User: The target is large ribosomal subunit protein uL30: MAGTEEKKLPSVPESLLKKRKAYAAMKARQIKKTVALKKLRKSQRKLIYKRAEVYHKEYRQMYRREIRMNRMARKAGNYYVPAQPKLAFVIRIRGINGVSPKVRKVLQLLRLRQIFNGSFVKLNKASINMLKIVEPYVAWGYPNLKSVRELIYKRGYLKIKKQRIPLTDNSLIENQLGKCGIICVEDLIHEIYTVGKNFKKDELMVPP

The starting nanobody, numbered sequentially along its chain, is: EVQLVESGGGLVQAGGSLRLSCVASGITIDDHLMAWYRQPPGNERDWVATILLSDTFYADSVKGRFTVSRDNAKNTLYLQMNSLEPEDTATYYCWDYETDIWGQGTLVTVSS

Predicted complex (target, then binder):
Amino acid sequence: MAGTEEKKLPSVPESLLKKRKAYAAMKARQIKKTVALKKLRKSQRKLIYKRAEVYHKEYRQMYRREIRMNRMARKAGNYYVPAQPKLAFVIRIRGINGVSPKVRKVLQLLRLRQIFNGSFVKLNKASINMLKIVEPYVAWGYPNLKSVRELIYKRGYLKIKKQRIPLTDNSLIENQLGKCGIICVEDLIHEIYTVGKNFKKDELMVPP
Amino acid sequence: EVQLVESGGGLVQAGGSLRLSCVASGITIDDHLMAWYRQPPGNERDWVATILLSDTFYADSVKGRFTVSRDNAKNTLYLQMNSLEPEDTATYYCWDYETDIWGQGTLVTVSS
Repeated sequence: MAGTEEKKLPSVPESLLKKRKAYAAMKARQIKKTVALKKLRKSQRKLIYKRAEVYHKEYRQMYRREIRMNRMARKAGNYYVPAQPKLAFVIRIRGINGVSPKVRKVLQLLRLRQIFNGSFVKLNKASINMLKIVEPYVAWGYPNLKSVRELIYKRGYLKIKKQRIPLTDNSLIENQLGKCGIICVEDLIHEIYTVGKNFKKDELMVPP
Repeated sequence: EVQLVESGGGLVQAGGSLRLSCVASGITIDDHLMAWYRQPPGNERDWVATILLSDTFYADSVKGRFTVSRDNAKNTLYLQMNSLEPEDTATYYCWDYETDIWGQGTLVTVSS
């Protein structure tokens, strides 16, 4: 009886020992998870930095190429004609009364629901035909890299499956566009500015 | 899965006619902006025609000879090509704006 009661007297200690073991296991899992997260974040920051460096070199090379082509043309007694722009930024400038179904459809395709909404449009002959249909209702132009970057950082968001995704957190971008290789804001800027294969998948919008 | 499948290409003599078809599956195209492009051998892809609702647009080189149309019941885009010339020789692609999807292409060869 004494041995059983002494072990029963520690029955609270046995229950406490089980709680201590469970807590220690939980704490070990938390520490292991925390270390894994830190390692993942460090690896992701290195990847994002390296991508930004590659993009910077690419943008610099694009700029230098334009200058070189101008210099070569001048030496030959000619002038350089740059390629047609592939990217436009379109802003809705008129509200709606009595808008035809055709105009309404085009504004819908451009994702211009409200006056002063903006969107980036991939330019080709077909999309230019579309812009001609809505010409009185929009203003559009050819943004440079600085304009694209400022629009995206300051006012941009992604609209995916009717959910607005802010561009403030790279993890949110990666969750939605990671399958396409877009894991950060700089990837998104590059995709839009260069009009990449995944241009349509980001559904980038600029609110008023 | 959204797909565009072109058909109707082949060999035709100059002055002849062909009708290309682009059948869409996985989407309904009745109000889509769609276009035909062509890629001549060794050259870049050139725009041919655009259709949105009742509006159609044509490249100058094909205006008056080609007609783009749509059959909503068959979910199919058409390109009727008349008075074909050897320079019309190319692989013809259909394209949908909303999905940004291209078809596989159908080869048209116009012999003189």

Reply: All the structures and binding effects described here are computed predictions, not laboratory measurements.

User: Does D100G give this binder better affinity for the target than the starting sequence has?

Reply: No, far poorer predicted affinity. The binder's D100, in CDR3, rests against the target's K200, and with glycine there the model finds no reliable placement for the nanobody. Glycine removes an acidic side chain beside a lysine and loosens the backbone, either of which could be responsible. The starting design remains the parent sequence, the one each swap is made on and compared with.

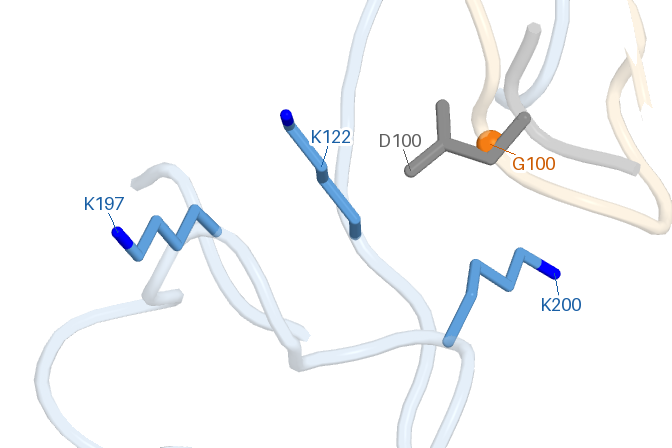
D100G near target residues K122, K197 and K200, with the old side chain gray, the new one orange and the target's residues blue. The close-ups each come from a single predicted structure, whose polar contacts are dashed; the discussion ignores those that don't recur across predictions.

User: Say we put L33H into the binder. Gain, loss, or no real change in binding?

Reply: A large predicted loss. L33 in CDR1 lies against the target's M130, whereas the histidine variant has no dependable bound arrangement. Leucine and methionine make a hydrophobic pair, which a polar ring probably disrupts.

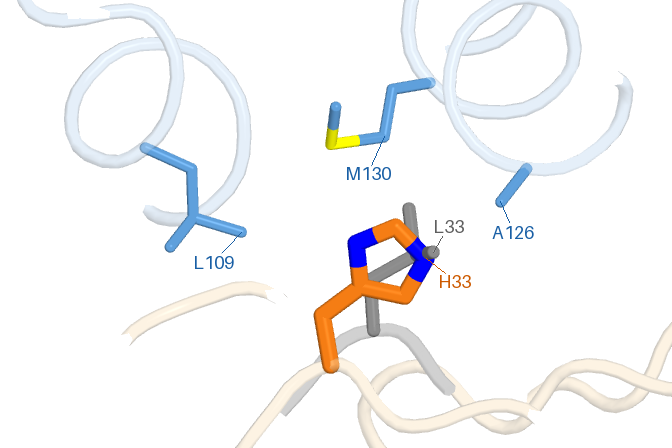
L33H with target residues L109, A126 and M130.

User: What does L52P do to affinity for the target?

Reply: It sharply reduces the predicted affinity. L52 in CDR2 only grazes the target's K105, V106 and I133, yet the proline variant cannot be placed with confidence. With so little direct contact at stake, the likelier cause is that proline distorts the backbone supporting neighboring interface residues.

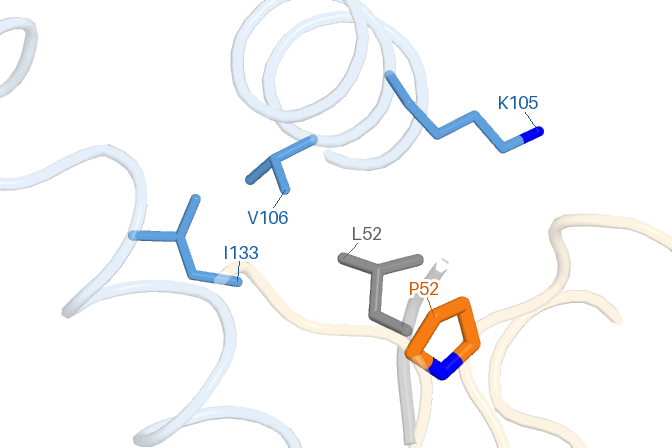
L52P overlaid on the parent's pose, with target residues K105, V106 and I133.

User: Is the D31L variant going to bind the target worse?

Reply: Yes, it is predicted to bind worse. D31 in CDR1 sits against the target's K105 and forms a salt bridge with it, while leucine merely brushes that lysine. The side chains are similar in shape, so the missing negative charge is the probable explanation.

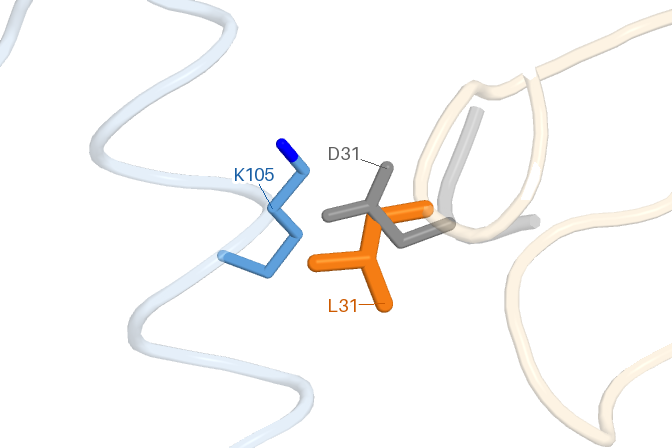
D31L with the target's K105.

User: Compare the D55Y variant with the parent sequence: which binds the target more tightly?

Reply: The parent sequence, by a wide predicted margin. D55 in CDR2 nestles against the target's K102 in a salt bridge, and with tyrosine no convincing complex emerges. The lost charge or the bulky ring could be to blame; this trial cannot separate them.

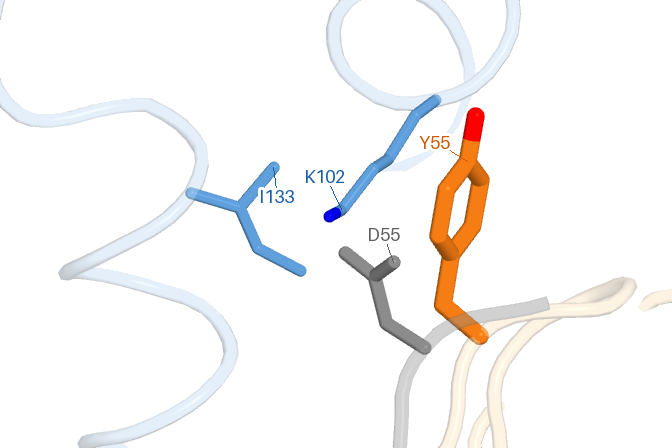
D55Y with target residues K102 and I133.

User: Does D100E give better affinity than the parent sequence has?

Reply: No, about equal predicted affinity, so the parent sequence stays. Glutamate lies against the target's K200 as aspartate does, although the binder's Y97 loses a hydrogen bond to that lysine. Taken with D100G, this suggests that an acidic side chain suits the position and that its exact length matters little.

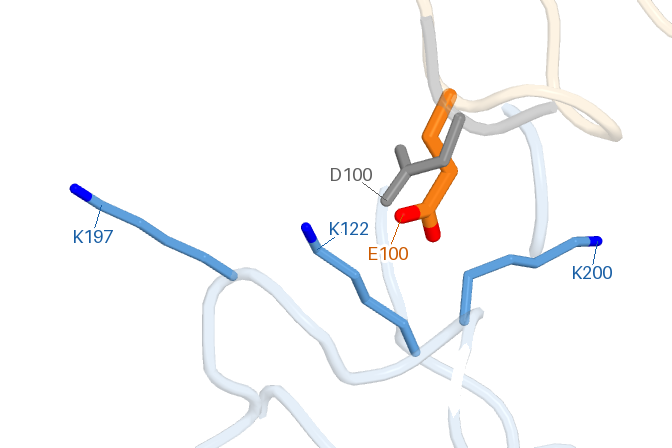
D100E with target residues K122, K197 and K200.

User: Say we engineer F57W into the binder. Gain, loss, or no real change?

Reply: A gain in predicted binding. F57 in CDR2 rests on the target's N129 and I133, and tryptophan keeps the same partners. Its larger ring may cover this stretch of helix more fully, though no new contact accounts for the improvement. F57W is carried forward into the parent sequence.

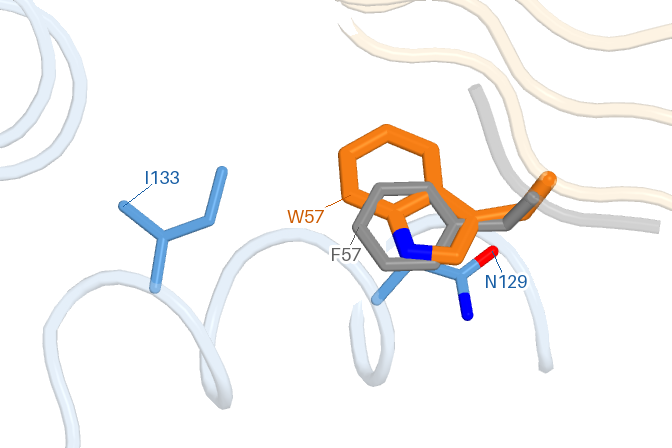
F57W with target residues N129 and I133.

User: What does Y97P do to affinity?

Reply: It greatly reduces the modelled affinity. Y97 in CDR3 fits against the target's L109, M130 and K200 and hydrogen-bonds to K200. With proline, the model settles on no trustworthy binding position. The swap removes a broad aromatic surface and constrains the loop's backbone, and both plausibly contribute.

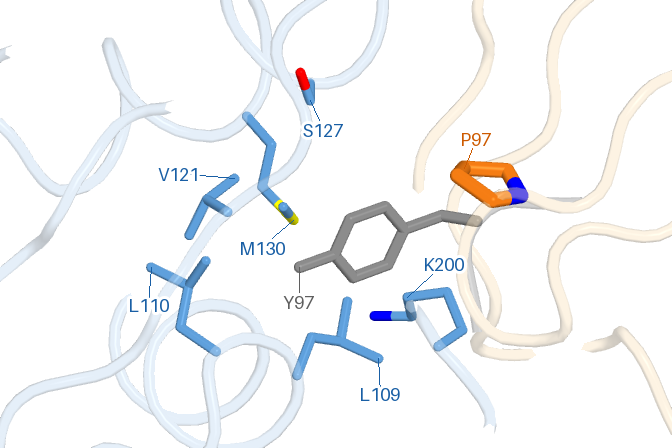
Y97P overlaid on the parent's pose, with target residues L109, L110, V121, S127, M130 and K200.

User: Is the T50S variant going to bind worse?

Reply: No, it is expected to bind about equally. T50 in CDR2 contacts the target's A126 and hydrogen-bonds to N129. Serine keeps the contact but drops the bond, while the binder's L33 and L52 gain packing against the target's A126 and M130, respectively. That may compensate, or the bond may simply be worth little. The parent sequence keeps T50.

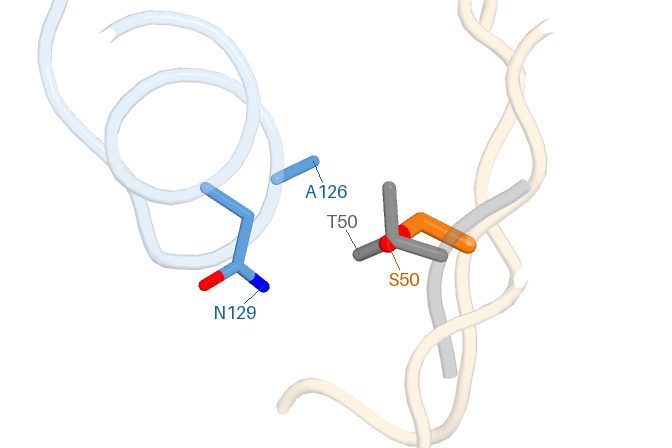
T50S with target residues A126 and N129.

User: Which binds more tightly, the E98V variant or the parent sequence?

Reply: The E98V variant, according to the prediction. E98 in CDR3 forms a salt bridge with the target's K105 in the starting design, but in the current parent sequence it only leans on L109. Valine makes just glancing contact with the target's L109 and K200, so the contacts do not explain the gain. Possibly it helps to remove an unpaired charge from beside a hydrophobic residue. The parent sequence now carries F57W/E98V.

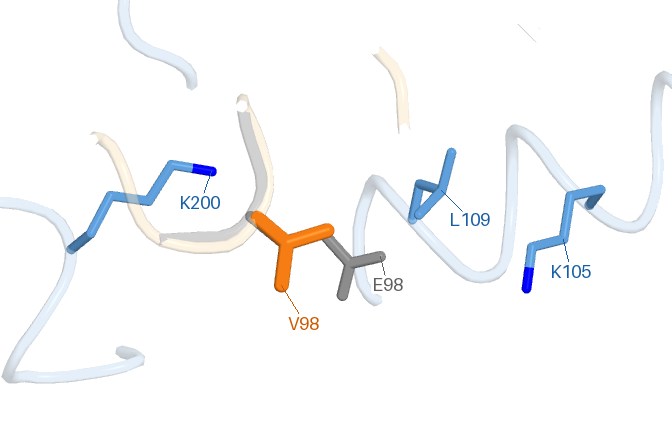
E98V with target residues K105, L109 and K200.

User: Does D55F give better affinity than this parent sequence has?

Reply: No, much poorer computed affinity. The binder's D55 has packing and a salt bridge with the target's K102, whereas phenylalanine finds no consistent partner. The binder's Y97 also loses a hydrogen bond to the target's K200. Together with D55Y, this suggests that a large aromatic ring is a poor fit here.

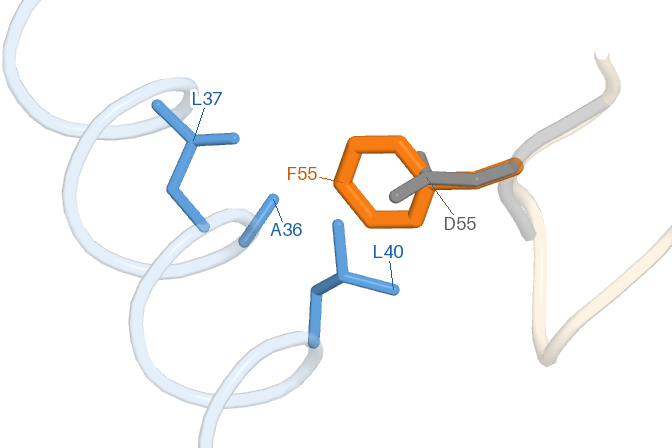
D55F with the parent overlaid on the variant's pose, showing target residues A36, L37 and L40.

User: Suppose the binder carries D31E. Gain, loss, or no real change?

Reply: No real change is predicted, and D31 stays. Glutamate preserves both the packing and the salt bridge with the target's K105. Set beside D31L, this points to negative charge as the useful feature, with the flexible lysine presumably accommodating either length.

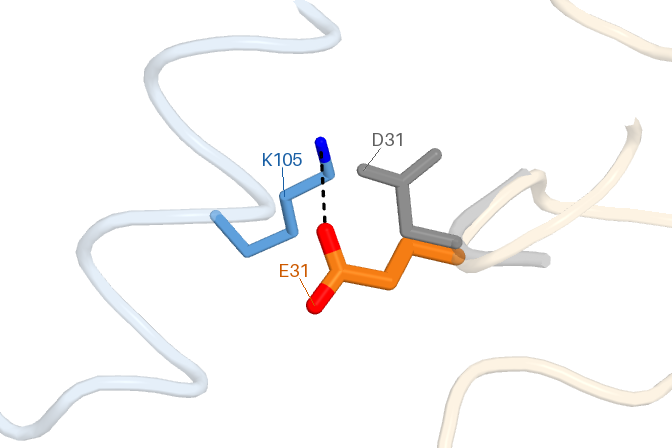
D31E with the target's K105.

User: What does S54Q do to affinity for the target?

Reply: It leaves the predicted affinity about where it is. S54 in CDR2 only skims the target's K102, and glutamine makes no lasting contact, so this side chain probably contributes little. The binder's Y97 loses a hydrogen bond to the target's K200 at no evident cost. The swap is not kept.

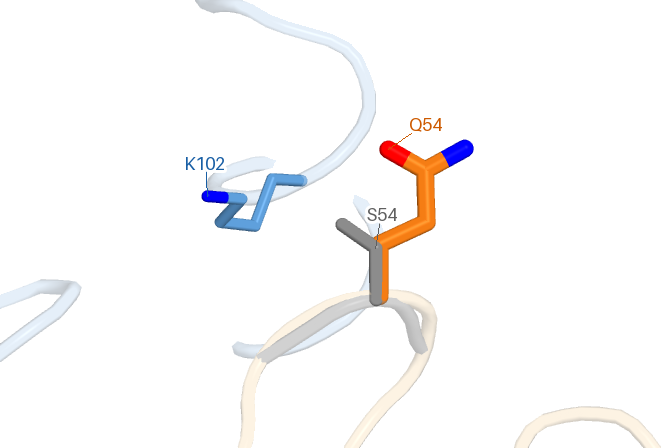
S54Q with the target's K102.

User: Is the A35L variant going to bind the target worse?

Reply: Yes, far worse in the prediction. A35, at the end of CDR1, lightly touches the target's A126, and the leucine variant yields no credible bound structure. There may be no room for a larger side chain, either against the target or among the binder's own residues.

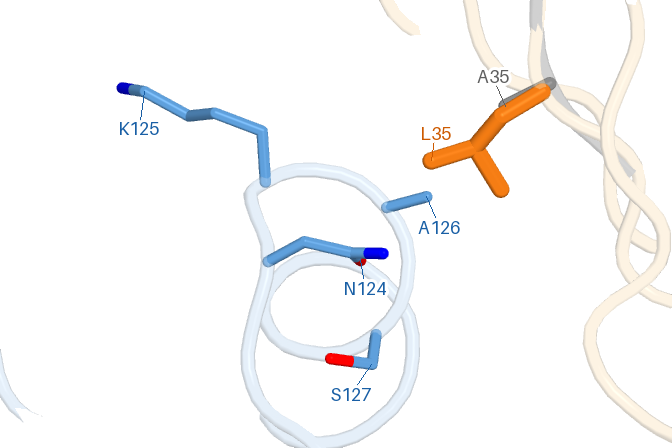
A35L overlaid on the parent's pose, with target residues N124, K125, A126 and S127.

User: Compare the L53R variant with the parent sequence: which binds more tightly?

Reply: The parent sequence is predicted to, by a long way. L53 in CDR2 lies along the target's K102 and K105. With arginine, the nanobody is modelled in a different position, where R53 contacts the target's L40, hydrogen-bonds to S43 and forms a salt bridge with E174. Leucine probably suits the hydrocarbon stems of the two lysines, while arginine would be repelled by their charges. Attractive contacts elsewhere need not add up to a better interface.

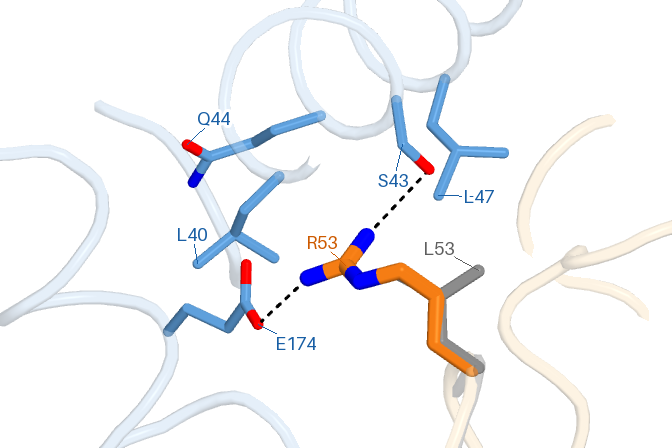
L53R with the parent overlaid on the variant's pose, showing target residues L40, S43, Q44, L47 and E174.

User: Does Y97F give better affinity than the parent sequence has?

Reply: No, about equal modelled affinity. Like tyrosine, phenylalanine fits against the target's L109, S127, M130 and K200 and keeps the backbone hydrogen bond to K200. It gives up the side-chain hydrogen bond to K200 and adds contact with V121. The hydroxyl therefore looks dispensable, though the parent sequence retains Y97.

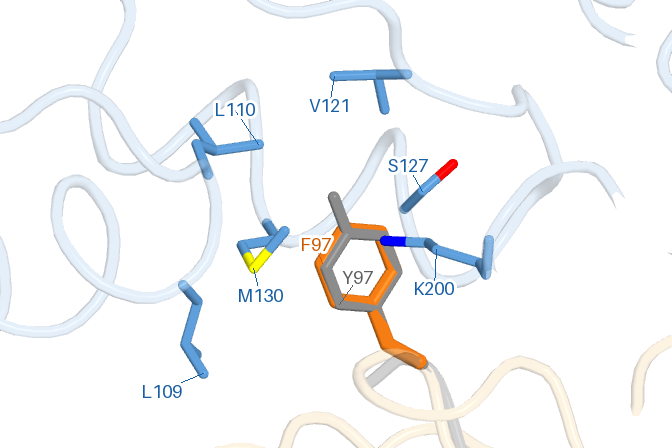
Y97F with target residues L109, L110, V121, S127, M130 and K200.

User: Say we introduce D55T. Gain, loss, or no real change in binding?

Reply: No real change in predicted binding, so D55 stays. Threonine replaces aspartate's packing and salt bridge with a hydrogen bond to the same target residue, K102. A small polar side chain seems sufficient, which implies that lost charge alone does not explain D55Y and D55F.

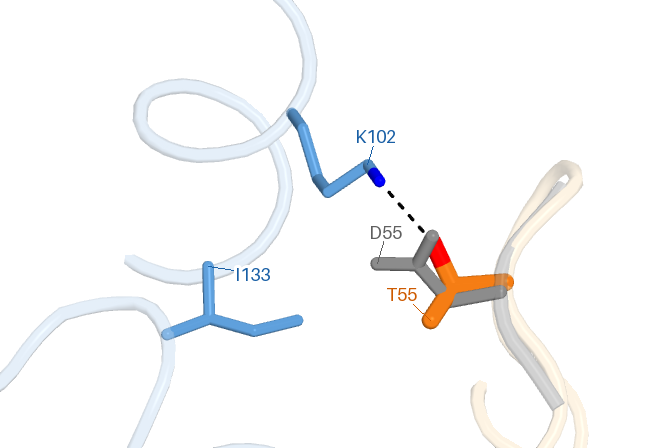
D55T with target residues K102 and I133.

User: What does Y97V do to affinity?

Reply: It reduces the predicted affinity. Valine keeps the backbone hydrogen bond to the target's K200 but loses tyrosine's side-chain bond and its packing against L109, S127, M130 and K200. The binder's W95 also shifts from the target's A126 to N124, and the binder's D100 loses a salt bridge that the parent sequence makes with the target's K122. Since phenylalanine is tolerated, the missing ring is the likely cause. Y97 stays.

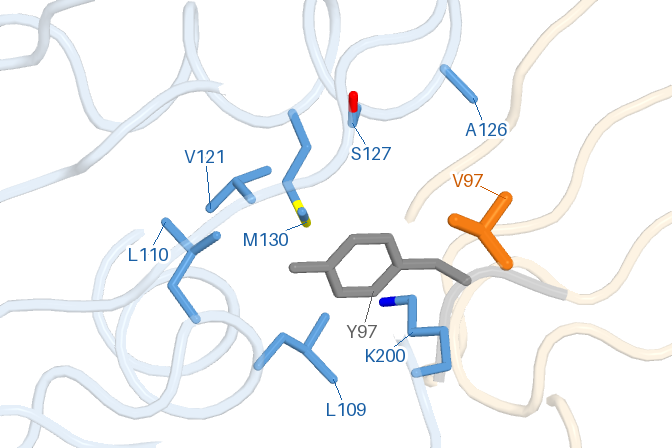
Y97V with target residues L109, L110, V121, A126, S127, M130 and K200.

User: Which design comes out best overall?

Reply: The F57W/E98V nanobody: EVQLVESGGGLVQAGGSLRLSCVASGITIDDHLMAWYRQPPGNERDWVATILLSDTWYADSVKGRFTVSRDNAKNTLYLQMNSLEPEDTATYYCWDYVTDIWGQGTLVTVSS

It is predicted to bind far better than the starting design, with moderate confidence in the modelled interface.

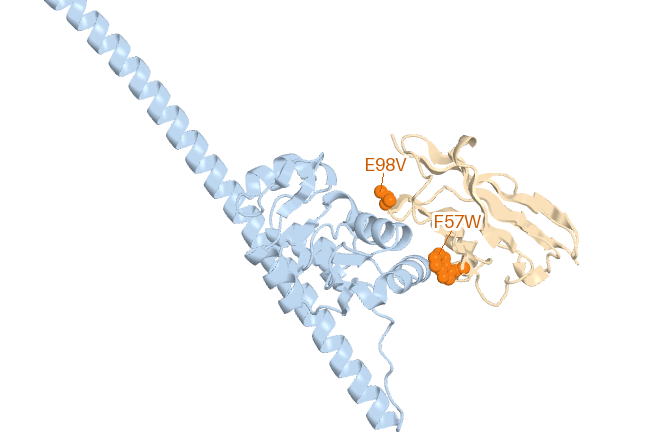
The whole final complex, with the target pale blue, the binder pale orange and the side chains changed by F57W/E98V as orange spheres.

User: What does this target want from a binder?

Reply: The predictions favor hydrophobic packing on the target's helices, with acidic or polar partners for the nearby lysines. On the binder, that means an aromatic ring at 97, tyrosine or phenylalanine, over the target's L109 and M130. It also means leucine at 33 against M130, tryptophan at 57 against N129 and I133, and leucine at 53 along K102 and K105. Valine is preferred to glutamate at 98, for uncertain reasons.

For the target's lysines, the predictions favor either acidic residue at binder position 31 for K105, either one at 100 for K200, and a small polar residue, aspartate or threonine, at 55 for K102. The binder's W47 and W95 also rest on the target, at K125 and A126, but no trial tests them. The side-chain hydrogen bonds from the binder's T50 and Y97 appear optional.

In the binder, the predictions argue against aromatic rings at 55, positive charge at 53, extra bulk at 35, histidine at 33, and removing the acid at 31 or the ring at 97. They also strongly disfavor proline at 52 or 97 and glycine at 100. Even positions that hardly touch the target, such as 35 and 52, can be costly to change.